# Tuning a helical minibinder against a Pseudomonadota regulator

The target is a regulator protein from Pseudomonadota, or possibly one domain of it: MNSISTDTSATNLHLVAALQEERSAVWTLYCQIAEMKPFSSENAIRPMLSEFSQLLIDYISFGHFSIYEHLITEKQHQTSTLSYAEKMYPAFSNTTESAITFSDTYDDGKRKFNTENLAQDLSVLGERLAERMELEDRLCSMLLH

The starting design is a minibinder of 63 residues: MSYWERRKLALLFFRKYYRPKFRRSHIRAYKRAHPGMSLEELIDLLSEVYTDEELEEFAEVVR

In silico complex, binder last:
Amino acid sequence: MNSISTDTSATNLHLVAALQEERSAVWTLYCQIAEMKPFSSENAIRPMLSEFSQLLIDYISFGHFSIYEHLITEKQHQTSTLSYAEKMYPAFSNTTESAITFSDTYDDGKRKFNTENLAQDLSVLGERLAERMELEDRLCSMLLH
Amino acid sequence: MSYWERRKLALLFFRKYYRPKFRRSHIRAYKRAHPGMSLEELIDLLSEVYTDEELEEFAEVVR
Repeated sequence: MNSISTDTSATNLHLVAALQEERSAVWTLYCQIAEMKPFSSENAIRPMLSEFSQLLIDYISFGHFSIYEHLITEKQHQTSTLSYAEKMYPAFSNTTESAITFSDTYDDGKRKFNTENLAQDLSVLGERLAERMELEDRLCSMLLH
Repeated sequence: MSYWERRKLALLFFRKYYRPKFRRSHIRAYKRAHPGMSLEELIDLLSEVYTDEELEEFAEVVR
């Protein structure tokens, strides 16, 4: 067995597993925040939103570098793989923008904190994350095989 | 496109289209996604994407 081939496969398995662990952590904190409805205590929820925002950005960044970049690097000669990755990129960009906007709104550090739209913003973000994660699963499968 | 050029383009995407406040998270995520990349390779790559001032701002996450 070629050690180079073994190292690449082991690395990709590790990256996919790490991404799935971060995904689970994101959903855990998302659900904890959602269970705090009706968001009436700013002191209780603000730290959780800051932690969630940071975790969310870490997850999105890691997914980009661990899946998308590695896919086009290692599978660049498979035309169907590159076409699929390019087709899915807008959904990745949309989710990334939603996460950044959420962070700007709820983890800005210096603005007055307003929870009026939080339930709606979480709902929209959750839908966008679910769509991204479906696409990620397909890309992860392509990376591993 | 070469291995190095593809890595550089991935980082340029985040530099160009994401908030500067997330650059530390991006660098941390990049290191996690490339566990076999040496510190020397990482520093060389980042020097082509970020200014010296920016590199000083997040040097601790690079190491």

The site is mostly helical. Target residues I57, F62, F65 and I100 offer nonpolar surface, while E22, D58, E69 and D104 supply negative charge. The binder meets them with its first two helices and the adjoining loops.

All structures and outcomes here are model predictions, not experimental results. Each candidate is made from the template, the best design so far, and compared with it.

## R32D

In the binder's second helix, R32 forms a salt bridge with target E22 and rests against target F62. After R32D, the predicted interface is far less stable.

The candidate has no reliable bound position. Aspartate probably repels E22 and is too short to cover F62 as arginine does. The starting design remains the template.

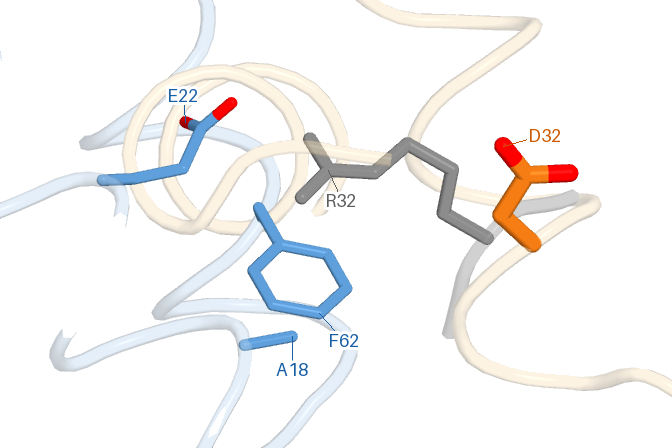
R32D near target A18, E22 and F62, laid onto the template's pose, with the old side chain gray, the new one orange and target residues blue. Only one of the repeated predictions is pictured each time, with dashes for its possible hydrogen bonds; the text counts only contacts that most of the models share.

## A33R

Next along the helix, binder A33 nestles against target F62, F65 and S66, with a backbone hydrogen bond to target H70. If we introduce A33R, we can expect much looser binding.

No dependable arrangement emerges. A space that suits a methyl group likely cannot hold a long, charged side chain, and the template keeps its alanine.

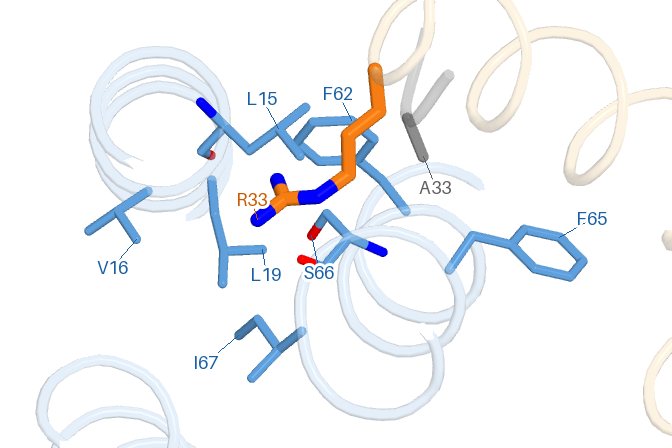
A33R on the template's pose, among target residues including L15, F62, F65 and S66.

## F14I+R32W

Binder F14, in the first helix, lies against target S61, H64 and F65, while binder R32 pairs with target E22. The F14I+R32W variant is predicted to perform far worse than the template.

Its contacts cannot be read with confidence. Isoleucine gives up an aromatic face and tryptophan cannot form the salt bridge, so either could be responsible. Neither is kept.

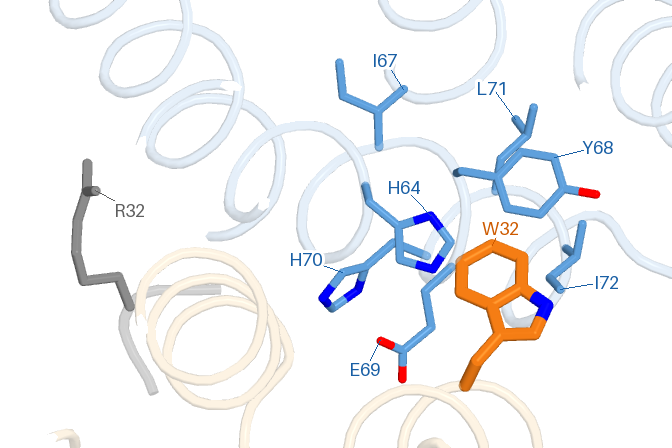
R32W on the template's pose, with target H64 and I67 through I72 drawn.

## Y30F+A33R

In the second helix, binder Y30 touches target F65 and hydrogen-bonds to target E69, one turn from the closely packed binder A33. In predicted binding, Y30F+A33R makes the binder far inferior to the template.

Its placement is uncertain. A33R alone already brings a large loss, so this discarded pair says little about the tyrosine hydroxyl.

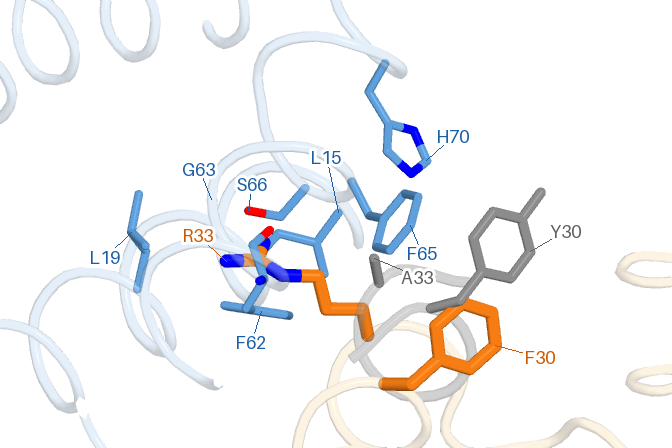
Y30F+A33R on the template's pose, near target F62, F65, S66 and H70.

## R6H

Early in the first helix, binder R6 leans on target T73 and hydrogen-bonds to target Q76. As a result of R6H, predicted affinity is lost.

The complex is too uncertain to show new contacts. Histidine, shorter and mostly neutral, may suit this acidic surface less well. The template is unchanged.

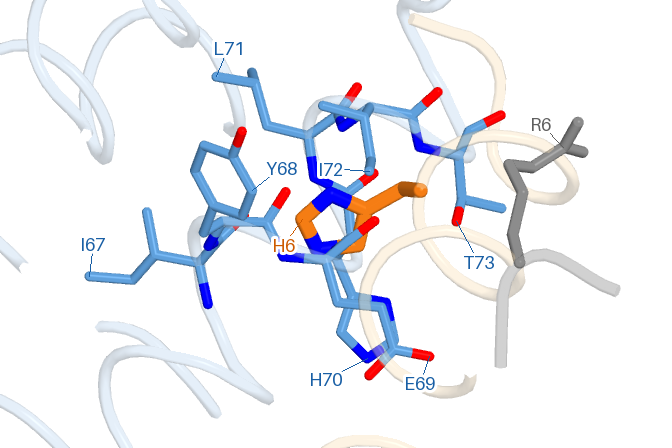
R6H on the template's pose, beside target I67 through T73.

## A33L

This mutation puts leucine where binder A33 meets target F62, F65 and S66. The modelled interface after A33L is much less stable.

No convincing pose results. Since a nonpolar replacement fares badly just as a charged one does, size is the likely constraint. Alanine stays.

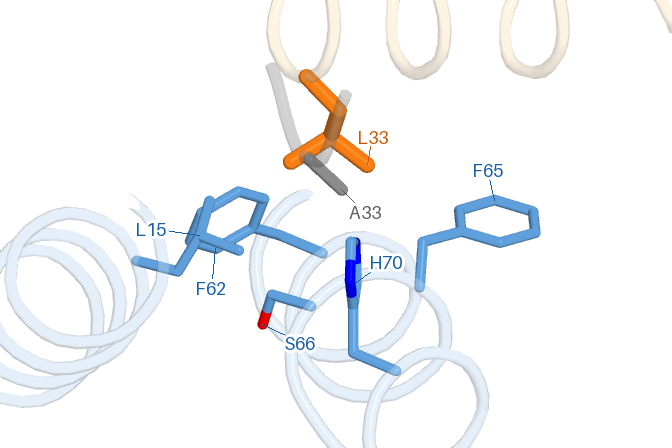
A33L on the template's pose, with target L15, F62, F65, S66 and H70.

## A10G+H34Y

Binder A10, in the first helix, sits against target F65 and E69, and binder loop residue H34 hydrogen-bonds to that same glutamate. With A10G+H34Y introduced, the prediction is much looser binding.

The binding geometry is unresolved. Glycine may weaken the helix and its packing, and tyrosine may not fit in the loop, but the effects cannot be separated. Both are dropped.

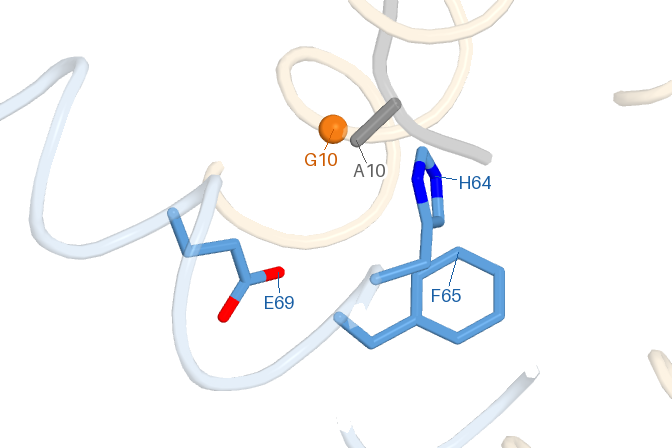
A10G beside target H64, F65 and E69.

## P35A

Binder P35, in the loop after the second helix, touches target T11. Against the target, the P35A variant is computed to perform far worse than the template.

It has no trustworthy pose. So small a contact hardly explains so large a loss; proline's rigid backbone may be shaping the loop. The template retains it.

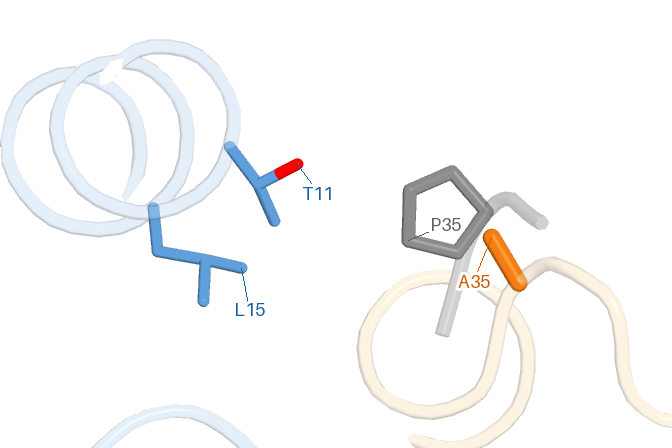
P35A with target T11 and L15.

## F22T+H26M

On the second helix, binder F22 covers target I57, I100 and S103, and binder H26 hydrogen-bonds to target S61. For binding, F22T+H26M is expected to leave the design inferior to the template.

The new contacts are unclear. Threonine would cover less of the nonpolar patch, and methionine is a poor hydrogen-bonding partner. Either may contribute, and the pair is set aside.

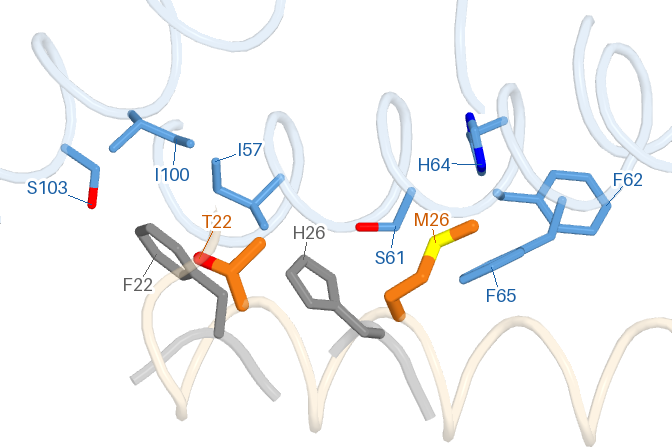
F22T+H26M on the template's pose, near target I57, S61, F65, I100 and S103.

## Y18K+R32K

Binder loop residue Y18 has no lasting contact with the target, whereas binder R32 engages target E22 and F62. Through Y18K+R32K, a great deal of predicted affinity is lost.

The candidate cannot be placed reliably. Lysine keeps the charge at position 32 but may miss arginine's reach and flat tip; alternatively, Y18 may support the binder's fold. The template stands.

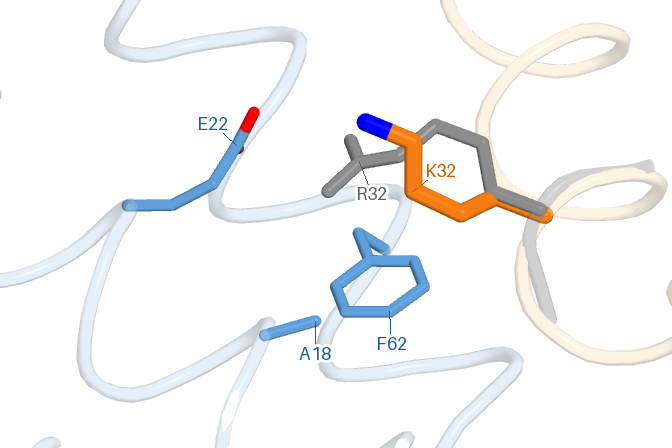
R32K on the template's pose, with target A18, E22 and F62.

## R19L+R28K

Binder R19, in the loop between the first two helices, forms a salt bridge with target D104. Binder R28, in the second helix, has no consistent partner. After R19L+R28K, the interface is predicted to be far less stable.

No clear pose emerges. Losing the salt bridge is a plausible cause, though this pair alone cannot establish that. Neither mutation goes forward.

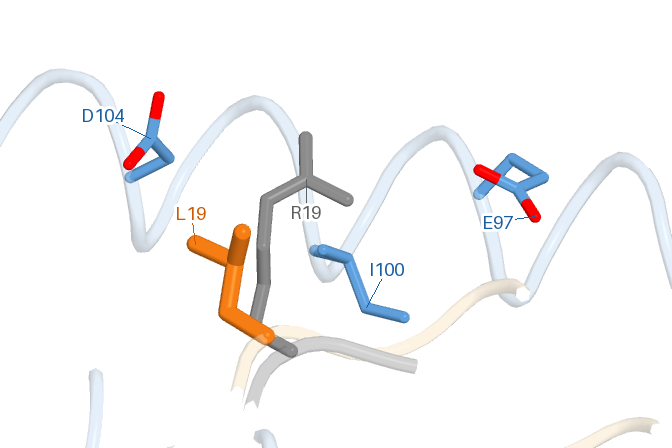
R19L near target E97, I100 and D104.

## W4E

Binder W4 sits near the start of the first helix and makes no sustained contact with the target. If we introduce W4E, we can expect tighter binding.

E4 also stays off the target. Elsewhere, binder F13 gains packing against target S61 and F65, and binder K16 hydrogen-bonds to target S93. Target E69 loses its packing with binder R7 and A10, along with its salt bridge to R7. The benefit is probably indirect: glutamate suits a helix's amino end and may change how this helix settles. This candidate becomes the template.

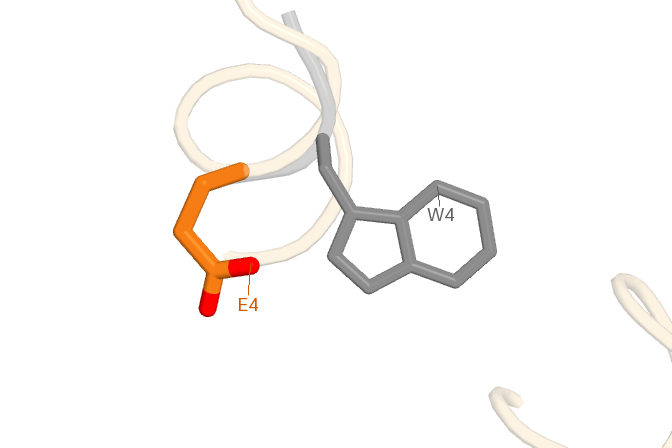
W4E, with no target residue close enough to be drawn.

## K21N+Y30M

In the new template's second helix, K21 forms a salt bridge with target D104 and hydrogen-bonds to target S103 and the backbones of target S103 and D107. Binder Y30 rests on target F65. The K21N+Y30M variant performs far worse than the template in the prediction.

Its position is poorly defined. Asparagine lacks lysine's charge and reach, and methionine removes an aromatic ring; either loss could matter. Both are rejected.

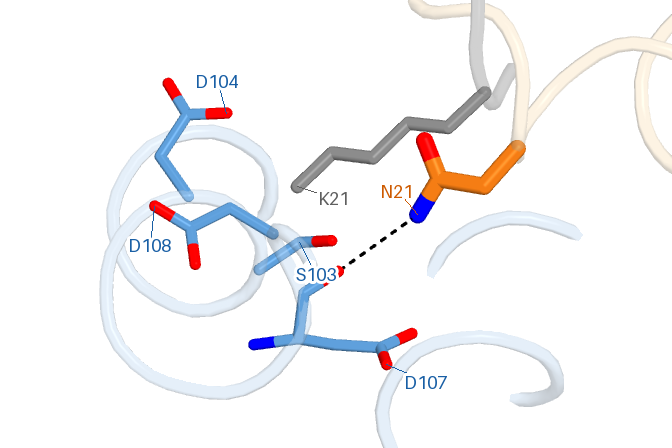
K21N with target S103, D104, D107 and D108.

## R6A+L9H

Along the first helix, binder R6 contacts target T73 and binder L9 contacts target I72. In modelled binding, R6A+L9H makes the binder inferior to the template.

A6 only grazes target E69, I72 and T73, and H9 just brushes target Y68 and Y89. Binder M1 picks up target I72, but binder F13 leaves target S61, and binder K16 and Y17 lose their hydrogen bonds to target S93. Together the mutations seem to loosen this helix's fit, and the template stays.

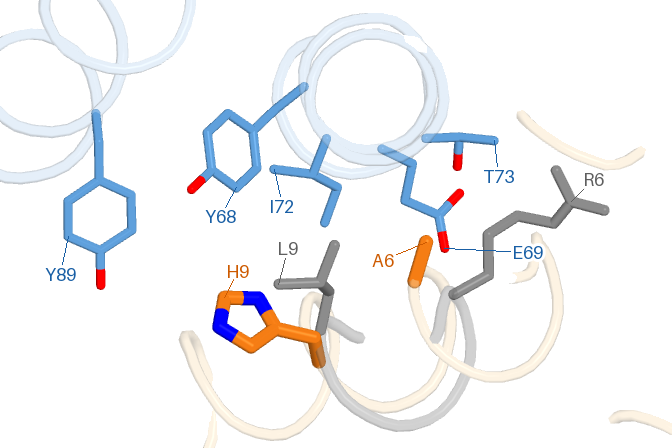
R6A+L9H near target Y68, E69, I72, T73 and Y89.

## R19L

Here the only residue replaced is binder R19, the loop's salt-bridge partner for target D104. As a result of R19L, computed affinity falls sharply.

No credible pose is found. With no accompanying mutation, the loss belongs to R19L, probably because leucine cannot pair with the aspartate. Arginine is retained.

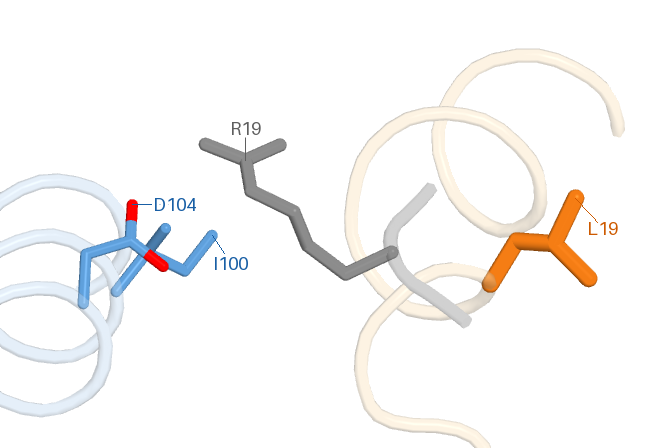
R19L on the template's pose, beside target I100 and D104.

## R6H+F13H

In the first helix, binder R6 touches target T73, and binder F13 lies across target S61, H64 and F65. The predicted interface after R6H+F13H is much less stable.

The binder shifts. H6 meets target I72, L82 and E86 and hydrogen-bonds to the L82 backbone, while H13 moves to target Y89. Binder M1 and Y3 gain packing, but hydrogen bonds to target S93 and the target S103 backbone disappear. The new contacts apparently cannot make up for the old, and neither mutation is kept.

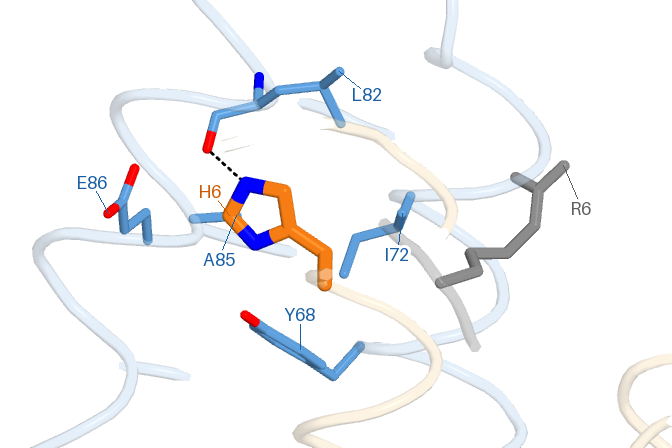
R6H, with the old binder laid onto the new pose, near target Y68, I72, L82, A85 and E86.

## E5L+E60D

Binder E5, in the first helix, only skims target Q76, and binder E60, in the fourth, has no regular target contact. Introducing E5L+E60D gives tighter predicted binding.

L5 now sits against target T73, binder R6 gains packing with target E69, and D60 remains outside the interface. Leucine's added nonpolar contact is a plausible explanation, although neither mutation is tested alone. Both join W4E in the template.

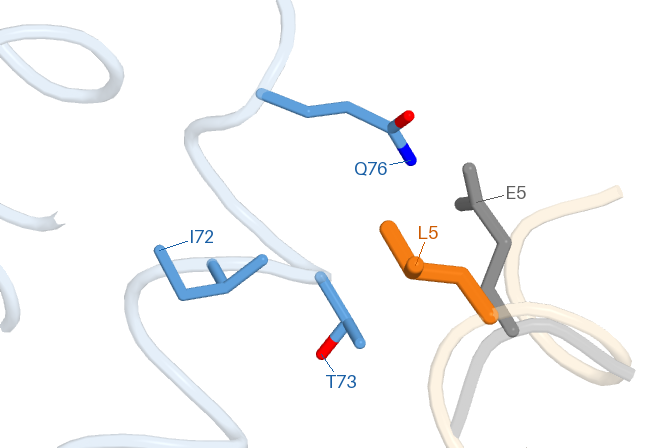
E5L with target I72, T73 and Q76.

## L12E+F58L

Neither binder L12, in the first helix, nor binder F58, in the fourth, touches the target consistently. The L12E+F58L variant is predicted to perform better than the template.

The new residues make no steady target contact either. Binder H26 loses its hydrogen bond to target S61, and binder P35 leaves target T11, so the contacts do not explain the gain. Both mutations are carried forward.

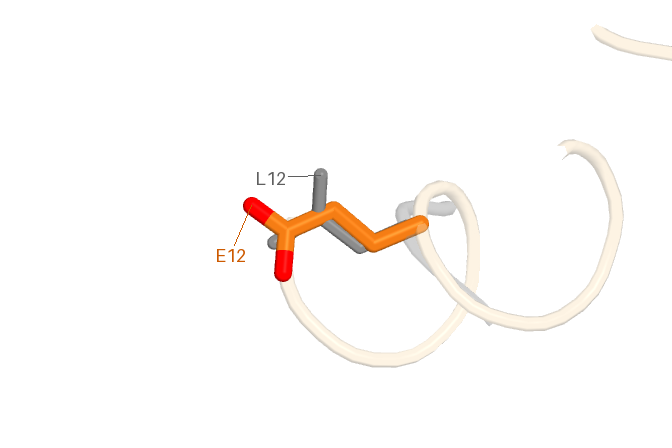
L12E, with no target residue near enough to be shown.

## W4E+E5L+L12E+F58L+E60D

The best design overall combines these mutations: MSYELRRKLALEFFRKYYRPKFRRSHIRAYKRAHPGMSLEELIDLLSEVYTDEELEELADVVR

It is predicted to bind far better than the starting design, and its interface is modelled with confidence. Among the changed residues, only L5 holds a contact with the target, at I72 and T73.

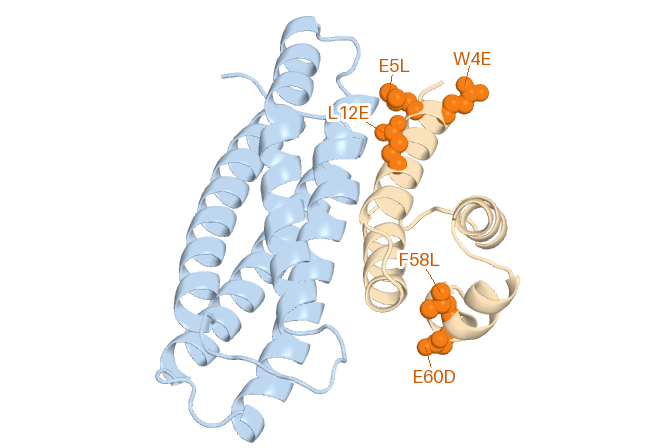
The final complex, with the target pale blue, the binder pale orange and side chains that differ from the start as orange spheres.

## What this target wants from a binder

The predictions favor a closely fitted nonpolar center. Binder F13, F14 and Y30 surround target F65, alongside the small binder residues A10, A29 and A33. Position 33 should stay small, since leucine and arginine each cost heavily. Binder F22 covers target I57 and I100, and binder leucines 5 and 9 cover target I72. The case for these aromatics and leucines rests on modelled contacts and paired mutations, so it is less direct.

Around that center, the predictions favor positive side chains facing the target's acids: binder R19 and K21 at target D104, binder R32 at target E22 and, in the final model, binder R28 at target D58. Binder K16 and Y17 add hydrogen bonds to target S93. Single mutations argue against removing the charge at binder position 19, reversing it at 32, or making P35A or R6H.

The predicted gains come from the rim and from positions outside the interface, which favors preserving the center and varying its surroundings.